The target, an actinomycete RNA-binding protein associated with RNases of the E/G family, or possibly one domain of it: MELGSDAAGTWLWMPQGTVAETPSGPYNAIPGLRVIPVGKMWSAYFVPSSPVGQRPASVYVDIGTAIRRDGDVFEFVDLDLDLEQGDAGPVTVLDREEFLERSQAWSYPPELVVAAEEACASVVAALSDGIAPFDGSYVSWWQLVS

The starting design, a minibinder of 72 residues: QSNIIIRIYPITFGVLVDIDENGNPVVPPPHPGFKPFFDDDDDDDDEEEEEYERMADLFIEALKQILKKLNQ

Co-folded model of the target and the binder:
Amino acid sequence: MELGSDAAGTWLWMPQGTVAETPSGPYNAIPGLRVIPVGKMWSAYFVPSSPVGQRPASVYVDIGTAIRRDGDVFEFVDLDLDLEQGDAGPVTVLDREEFLERSQAWSYPPELVVAAEEACASVVAALSDGIAPFDGSYVSWWQLVS
Amino acid sequence: QSNIIIRIYPITFGVLVDIDENGNPVVPPPHPGFKPFFDDDDDDDDEEEEEYERMADLFIEALKQILKKLNQ
């Protein structure tokens, strides 16, 4: 369900039974909130803490092509470079080594690799410093569906 | 009731992207192992080509946006 937009992007409610289409087939994600920035090479998925607080239970960030919207479909190419942060943990960059190996094996344009790494670095900084949308502002969106 | 769909194209089935001599993003023809990611209930012979073209369009659009930002 589309909740609305702010400076960070479009906020989506992902309830139990939300379909994510993957090569392994559709699956139901853990309920949470997704923010989709305009023209950025990432989107973030927030799983609220229990009880809900400014620090979510987890944040997961996909690095990929900028998300294209066509009606109710949001689509992108996942570059398999991801970040996560748990409620008490540091920011972790997932599969960076595999991403770099694939970029060489598949001869990605250098411009794509640089852009993906810049997006990743910007998210690491934003998560580490608690900069919007990672500043607890997801709570206001969560309250609309809780 | 929301009908929001998140469609994720994994890079591992490799639509390769490139930038040609004119600086335009291009995508080569699919390699022989390419299989549709988002199979639906339609058994149309054109589904594989259409899915490749959608993935290719996403890459081309992304590279155009990246190149545009580099020129700013």

The site on the target includes strands around E21 and V73 to D78, loops carrying P23, T65 and S107 to P109, and helical residues from F99 to A115. All structures and effects here are computed, and no experiment has confirmed them. Each candidate makes replacements in the template, the best binder so far, and is compared with it.

Q: We begin with I5Y/I8Y in the binder's first strand and V17L/F38N in its loops. The starting design has no reliable placement on the target, so the old residues have no known partners. Is the binder predicted to attach better?

A: No, less well. Its position stays uncertain, and we cannot single out a replacement. The template is unchanged.

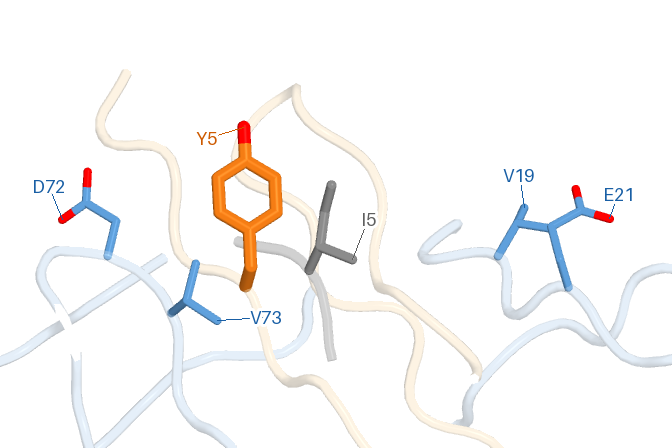
I5Y near target V19, E21, D72 and V73, with the old side chain gray, the new one orange and target residues blue. Here and below, any dashes link polar atoms that lie close in one sampled model; a bond that most other predictions lack is treated as absent in the text.

Q: P10K trades a rigid proline in the first strand, with no assignable partner, for a flexible, positive lysine. Is that a help, a hindrance or neither for predicted binding?

A: A hindrance. Proline may usefully restrain the backbone, but with the binder still unplaced, that is a guess.

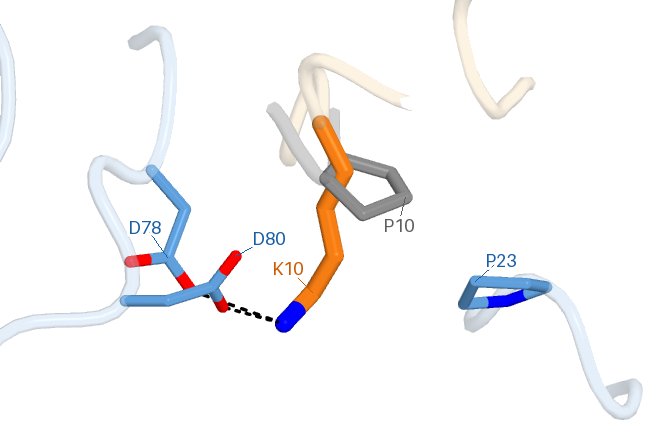
P10K with target P23, D78 and D80.

Q: I6H puts a polar ring in place of a first-strand isoleucine whose contacts are unknown. Is it harmful or helpful to the modelled complex?

A: Harmful. No dependable interface appears. Isoleucine favors strands more than histidine does, which might matter.

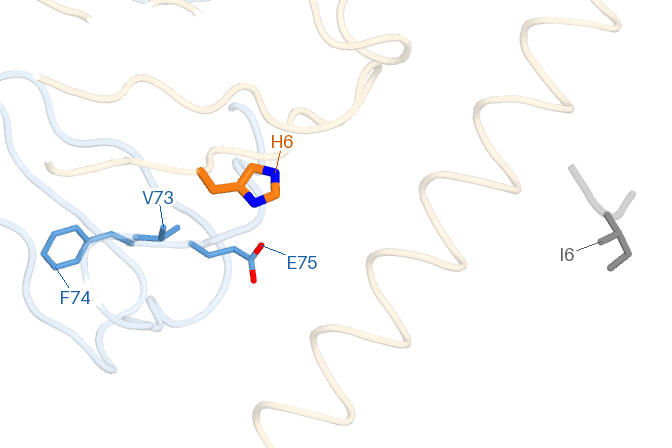
I6H with target V73, F74 and E75, the old binder laid onto the new pose.

Q: Next door, R7 also lacks established contacts. After R7F exchanges its charge for an aromatic ring, should we expect better attachment?

A: No, poorer attachment. The binder still finds no settled position, so no contact explains the result.

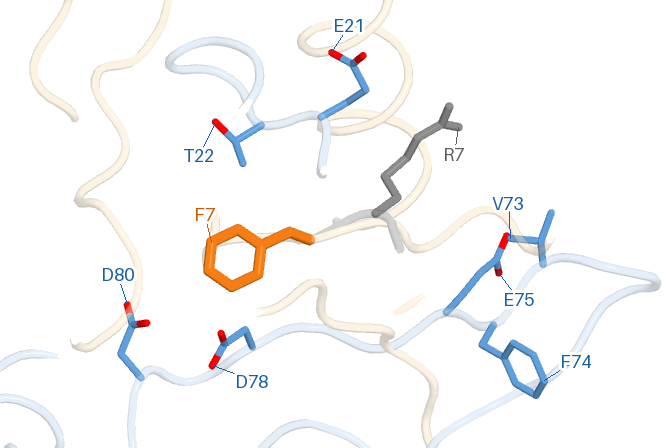
R7F with target E21, T22, V73, F74, E75, D78 and D80.

Q: R7K/R54A/L58F/L63I keeps that strand's positive charge and alters the helix, all at positions without known partners. What is your verdict on predicted binding?

A: A hindrance. The placement remains unreliable, and any of these replacements could be responsible.

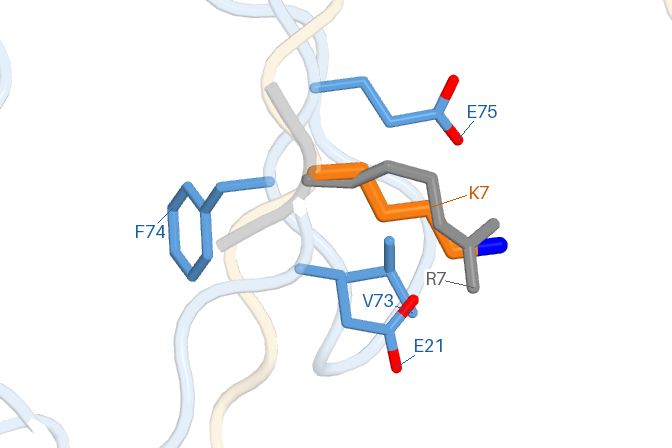
R7K with target E21, V73, F74 and E75.

Q: R7H/R54L/Q65N/L70Y removes arginines from strand and helix and changes the helix further along. Again we have no old contacts to consult. Harmful or helpful in the model?

A: Harmful, with the binding mode unresolved. Every candidate lacking R7 has fared worse, though only R7F tests that position alone. The starting design remains the template.

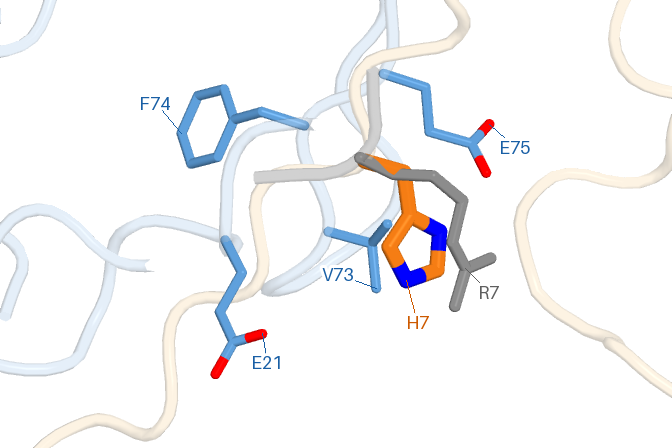
R7H with target E21, V73, F74 and E75.

Q: I8V/I11M/T12S/D43L shortens a first-strand side chain, alters the following loop and removes a charge from a later loop. None of the old residues has a defined contact. Is attachment predicted to improve?

A: Yes, it improves, and the binder now has a credible position. V8 forms a backbone hydrogen bond with target E21 and lies against target F76 and D78. M11 bonds backbone to backbone with target D78 and nestles among target L79, F99, R102, S103 and Y108. S12 only brushes target D80, R102 and W106, while L43 makes no lasting contact.

Plausibly the strand pairs with the target's strands while flexible methionine fits a largely nonpolar patch. The credit belongs to the group, and all four replacements enter the template.

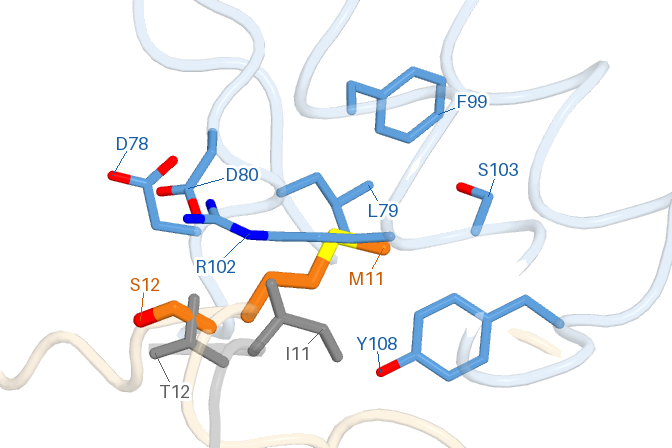
I11M/T12S with target D78, L79, D80, F99, R102, S103 and Y108.

Q: Binder I4, just before the first strand, rests against target M1, D72 and F74. I4L moves a branch in its side chain. Help, hindrance or neither for predicted binding?

A: A hindrance, and the placement becomes uncertain again. Since leucine has the same size and similar hydrophobicity, shape or backbone preference probably matters here.

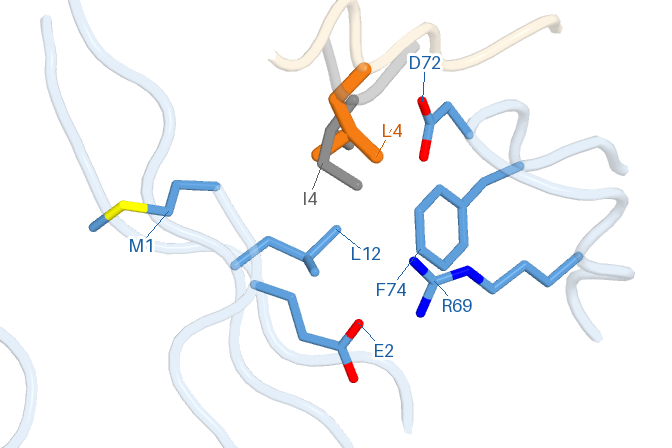
I4L with target M1, E2, L12, R69, D72 and F74.

Q: In the binder's helix, L58 meets target R68, E75, F76 and V77. Is L58N harmful or helpful to the modelled complex?

A: Harmful. The binder loses its well-defined position. Polar asparagine is likely a poor substitute for leucine against this stretch of strand, and it also favors helices less.

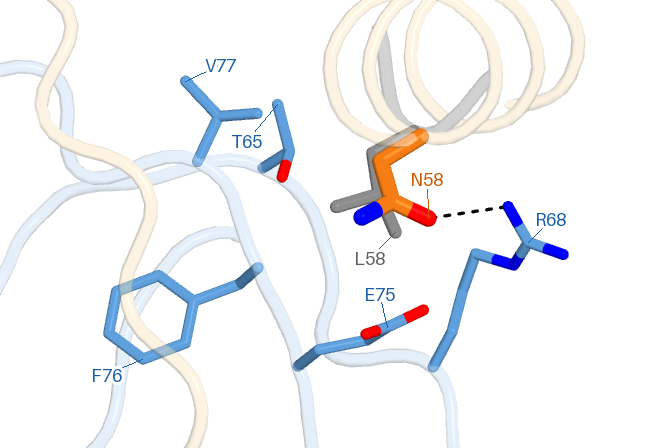
L58N with target T65, R68, E75, F76 and V77.

Q: Consider I6E/I19V/E61K/A62L. Binder I6 touches target M14 and F74 and shares a backbone hydrogen bond with target E21. I19, in the second strand, meets target P109 and E111. In the helix, E61 forms a salt bridge with target R68, and A62 touches target T65. Do we expect better attachment?

A: No, far poorer, with no trustworthy placement. A charge among nonpolar neighbors at position 6, or a lysine facing the target's arginine, could each be costly, but this candidate cannot separate the causes.

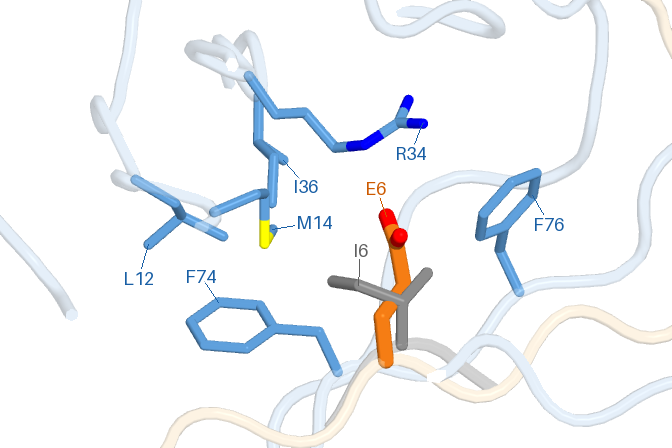
I6E with target L12, M14, R34, I36, F74 and F76.

Q: Binder I5 lies against target E21 and V73, and its backbone hydrogen-bonds to target D72 and F74. What is your verdict on I5V for predicted binding?

A: Neither help nor hindrance, really. V5 keeps those contacts, although binder M11 loses target R102 and binder F13 loses target P23. Valine branches next to the backbone as isoleucine does, which probably preserves the strand pairing. The template keeps I5.

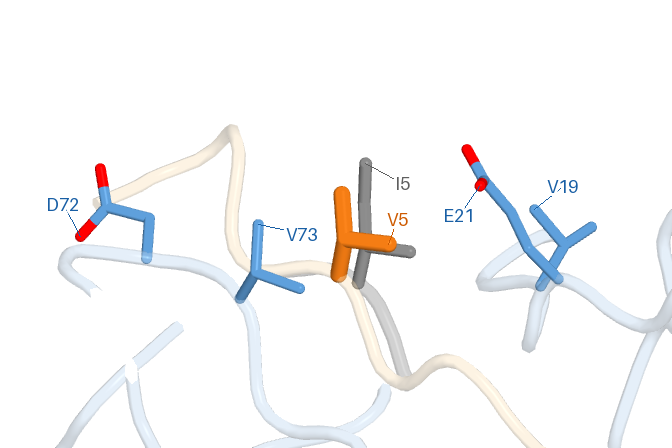
I5V with target V19, E21, D72 and V73.

Q: I4Q/I5L/L58I/F59P changes I4 and I5 beside target F74, L58 beside target V77, and helix residue F59, which reaches target T65, V77, L79, Y108 and L112. Harmful or helpful in the model?

A: Very harmful, and the interface can no longer be defined. Proline is a natural suspect, since it removes the aromatic ring and tends to break helices, but the other replacements may contribute.

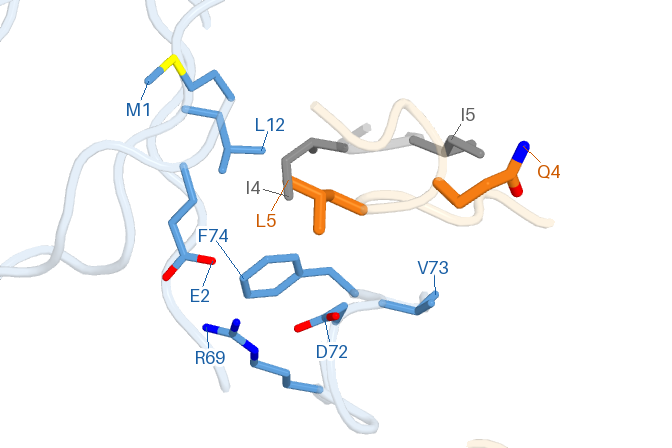
I4Q/I5L with target M1, E2, L12, R69, D72, V73 and F74.

Q: I4L/V8T/I19V/F59L makes more conservative changes. The old residues meet, among others, target F74, F76, P109 and Y108, respectively. Is the binder predicted to attach better?

A: No, less well, and its placement is unreliable. I4L was unfavorable alone, so we learn little about the others.

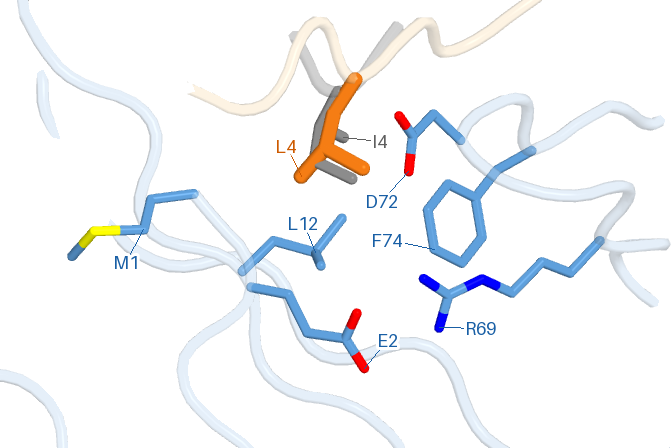
I4L with target M1, E2, L12, R69, D72 and F74.

Q: Binder A62 presents just a methyl group to target T65. Is the longer, polar side chain of A62Q a help, a hindrance or neither for predicted binding?

A: A large hindrance, leaving the binder without a settled position. The helix probably sits too close to the target for a bigger residue. The earlier candidate containing A62L fits that reading, without proving it.

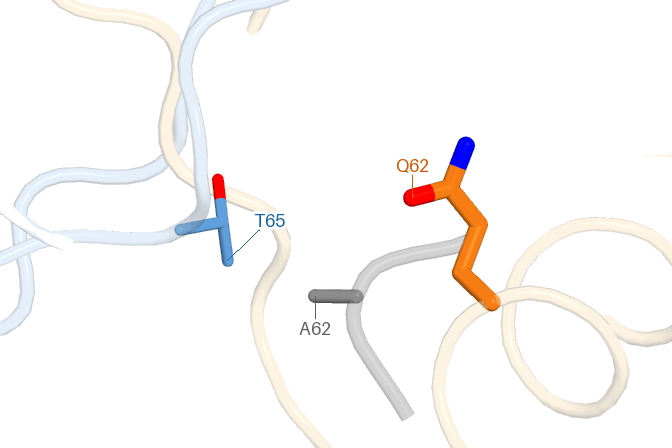
A62Q with target T65, the variant laid onto the earlier design's pose.

Q: I6F/E61L/L63F/L67F adds aromatic bulk and removes an acid. Binder I6 touches target M14 and F74, and E61 pairs with target R68. Further along the helix, L63 meets target P109 and L112, and L67 meets target E111. Harmful or helpful to the modelled complex?

A: Harmful. No dependable arrangement emerges. Crowding or the missing salt bridge could explain it, and we cannot tell which.

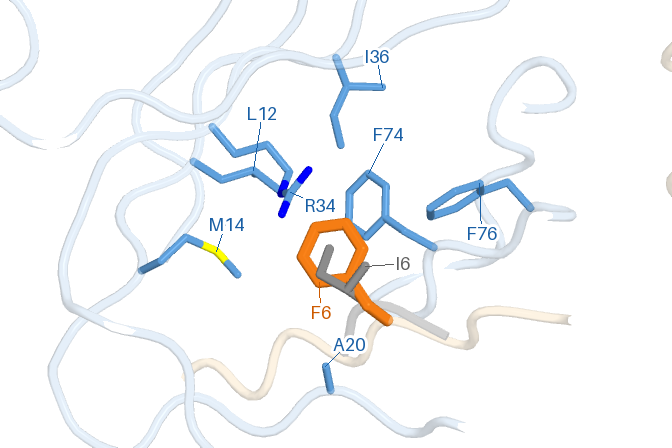
I6F with target L12, M14, A20, R34, I36, F74 and F76.

Q: Now take P10K/G14F/D18I/F59H. Binder P10 rests against target P23, loop residue G14 grazes target W106 and Y108, and second-strand D18 grazes target P109. F59 sits among target V77, L79, Y108 and their neighbors. Should we expect better attachment?

A: No, much poorer, and the placement is again in doubt. Histidine may be too polar for the patch around binder position 59, while replacing proline and glycine may disturb the backbone. No cause is isolated, and the template stays.

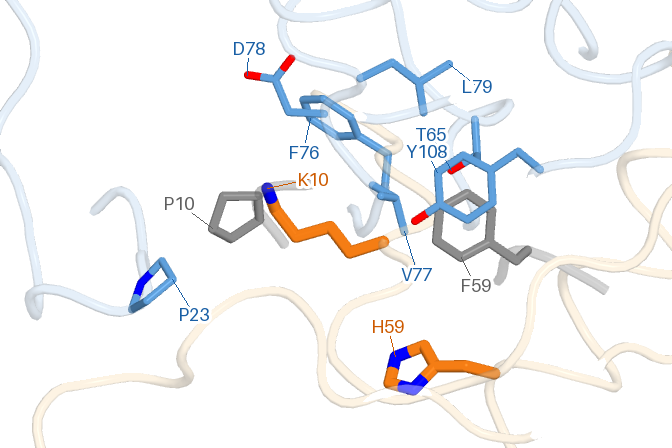
P10K/F59H with target P23, T65, F76, V77, D78, L79 and Y108, the variant laid onto the earlier design's pose.

Q: E51, early in the binder's helix, has no persistent contact with the target. What is your verdict on E51I for predicted binding?

A: A large help. I51 now lies against target P23. Elsewhere, binder I4 gains target L12 and binder F34 gains target W106, although binder R54 comes near the like-charged target R68. Isoleucine probably suits the proline's nonpolar ring better than glutamate does, and the distant gains suggest that the whole binder settles a little differently. E51I joins the template.

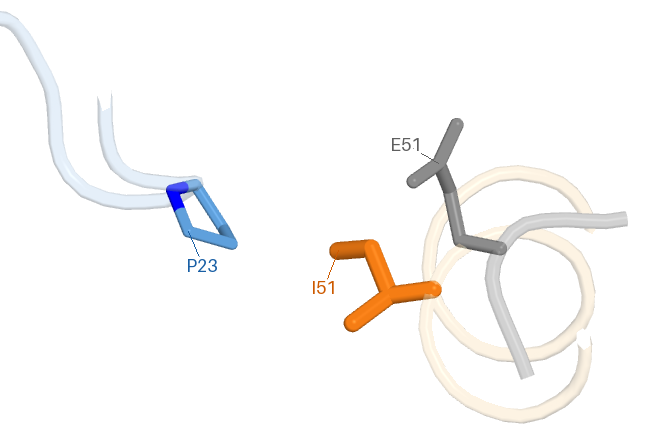
E51I with target P23.

Q: In this template, binder I19 touches target P109 from the second strand. I19V shortens it by one carbon. Harmful or helpful in the model?

A: Very harmful. V19 holds no steady contact with the target. Binder M11 also loses target F99, while V15 loses its backbone hydrogen bond to target Y108 and V17 its contact with that residue. Isoleucine's extra reach seems to brace this whole stretch against the target.

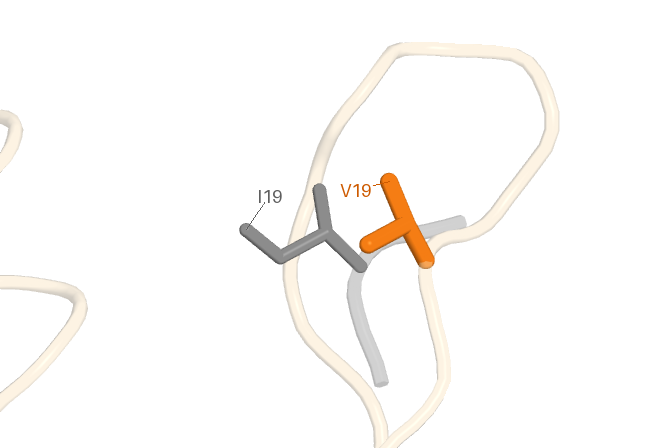
I19V, the old binder laid onto the new pose, with no target residue close enough to be drawn.

Q: Consider P10H/M11I/D18G/F59L. Binder P10 now only skims target P23, V77 and D78, and D18 skims target P109. M11 bonds to the backbone of target D78 and touches target L79, F99, R102 and Y108. F59 spans target T65, V77, L79, Y108 and L112. Is attachment predicted to improve?

A: No, it weakens, despite new contacts. H10 meets target D78 and D80, and binder H10, I11 and S12 all hydrogen-bond to target D80. Binder Y9 gains target E75, and G18 still skims target P109. I11 keeps target D78, L79 and Y108 and adds V77, but misses F99 and R102, while L59 retains only target V77.

Binder I6 also loses target F74, F13 loses target P23, and V15 loses its bond to target Y108. The added polar contacts apparently cannot repay the lost packing, though we cannot assign the loss to one replacement.

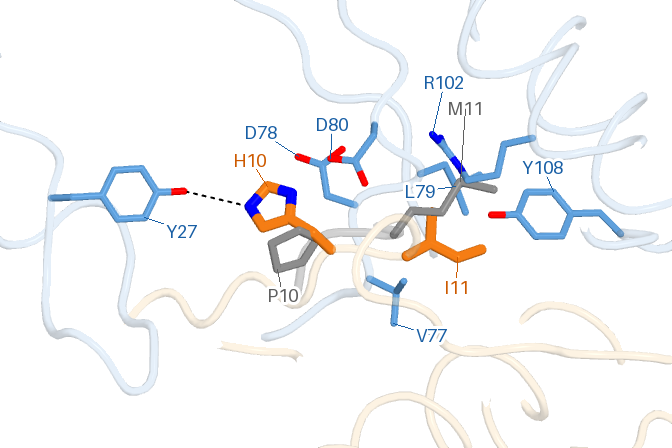
P10H/M11I with target Y27, V77, D78, L79, D80, R102 and Y108.

The best design overall carries I8V/I11M/T12S/D43L/E51I. It is predicted to bind far better than the start, through a confidently modelled interface: QSNIIIRVYPMSFGVLVDIDENGNPVVPPPHPGFKPFFDDDDLDDDEEEEIYERMADLFIEALKQILKKLNQ

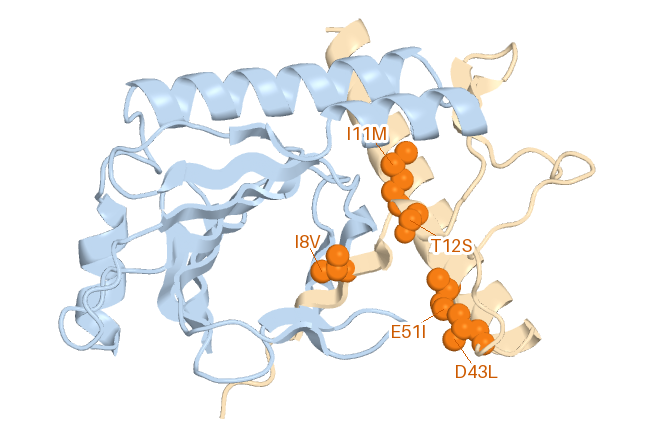
The whole final complex, target pale blue and binder pale orange, with side chains that differ from the start as orange spheres.

What does this target want from a binder? The predictions favor a strand whose backbone pairs with the target on both sides: binder I5, R7, Y9 and M11 with target D72 to D78, and binder I6 and V8 with target E21. Isoleucine is preferred over leucine at binder position 4, while position 5 accepts isoleucine or valine. Nonpolar I6 lies against target M14 and F74, and the long side chain of M11 reaches toward target F99, though its contribution is never isolated. Binder position 19 needs isoleucine's reach to target P109.

Along the binder's helix, the predictions favor nonpolar I51 against target P23, L58 against target F76 and V77, and small A62 against target T65. Aromatic F59 spans the patch from target V77 to L112, and every candidate replacing it fares worse, always alongside other changes. L63 and I66 extend the contact around target L112.

The models argue against polar residues at these nonpolar contacts, against bulk at binder position 62, and against trading broad packing for extra hydrogen bonds. They also warn that moving or removing a single methyl group can unsettle the predicted interface.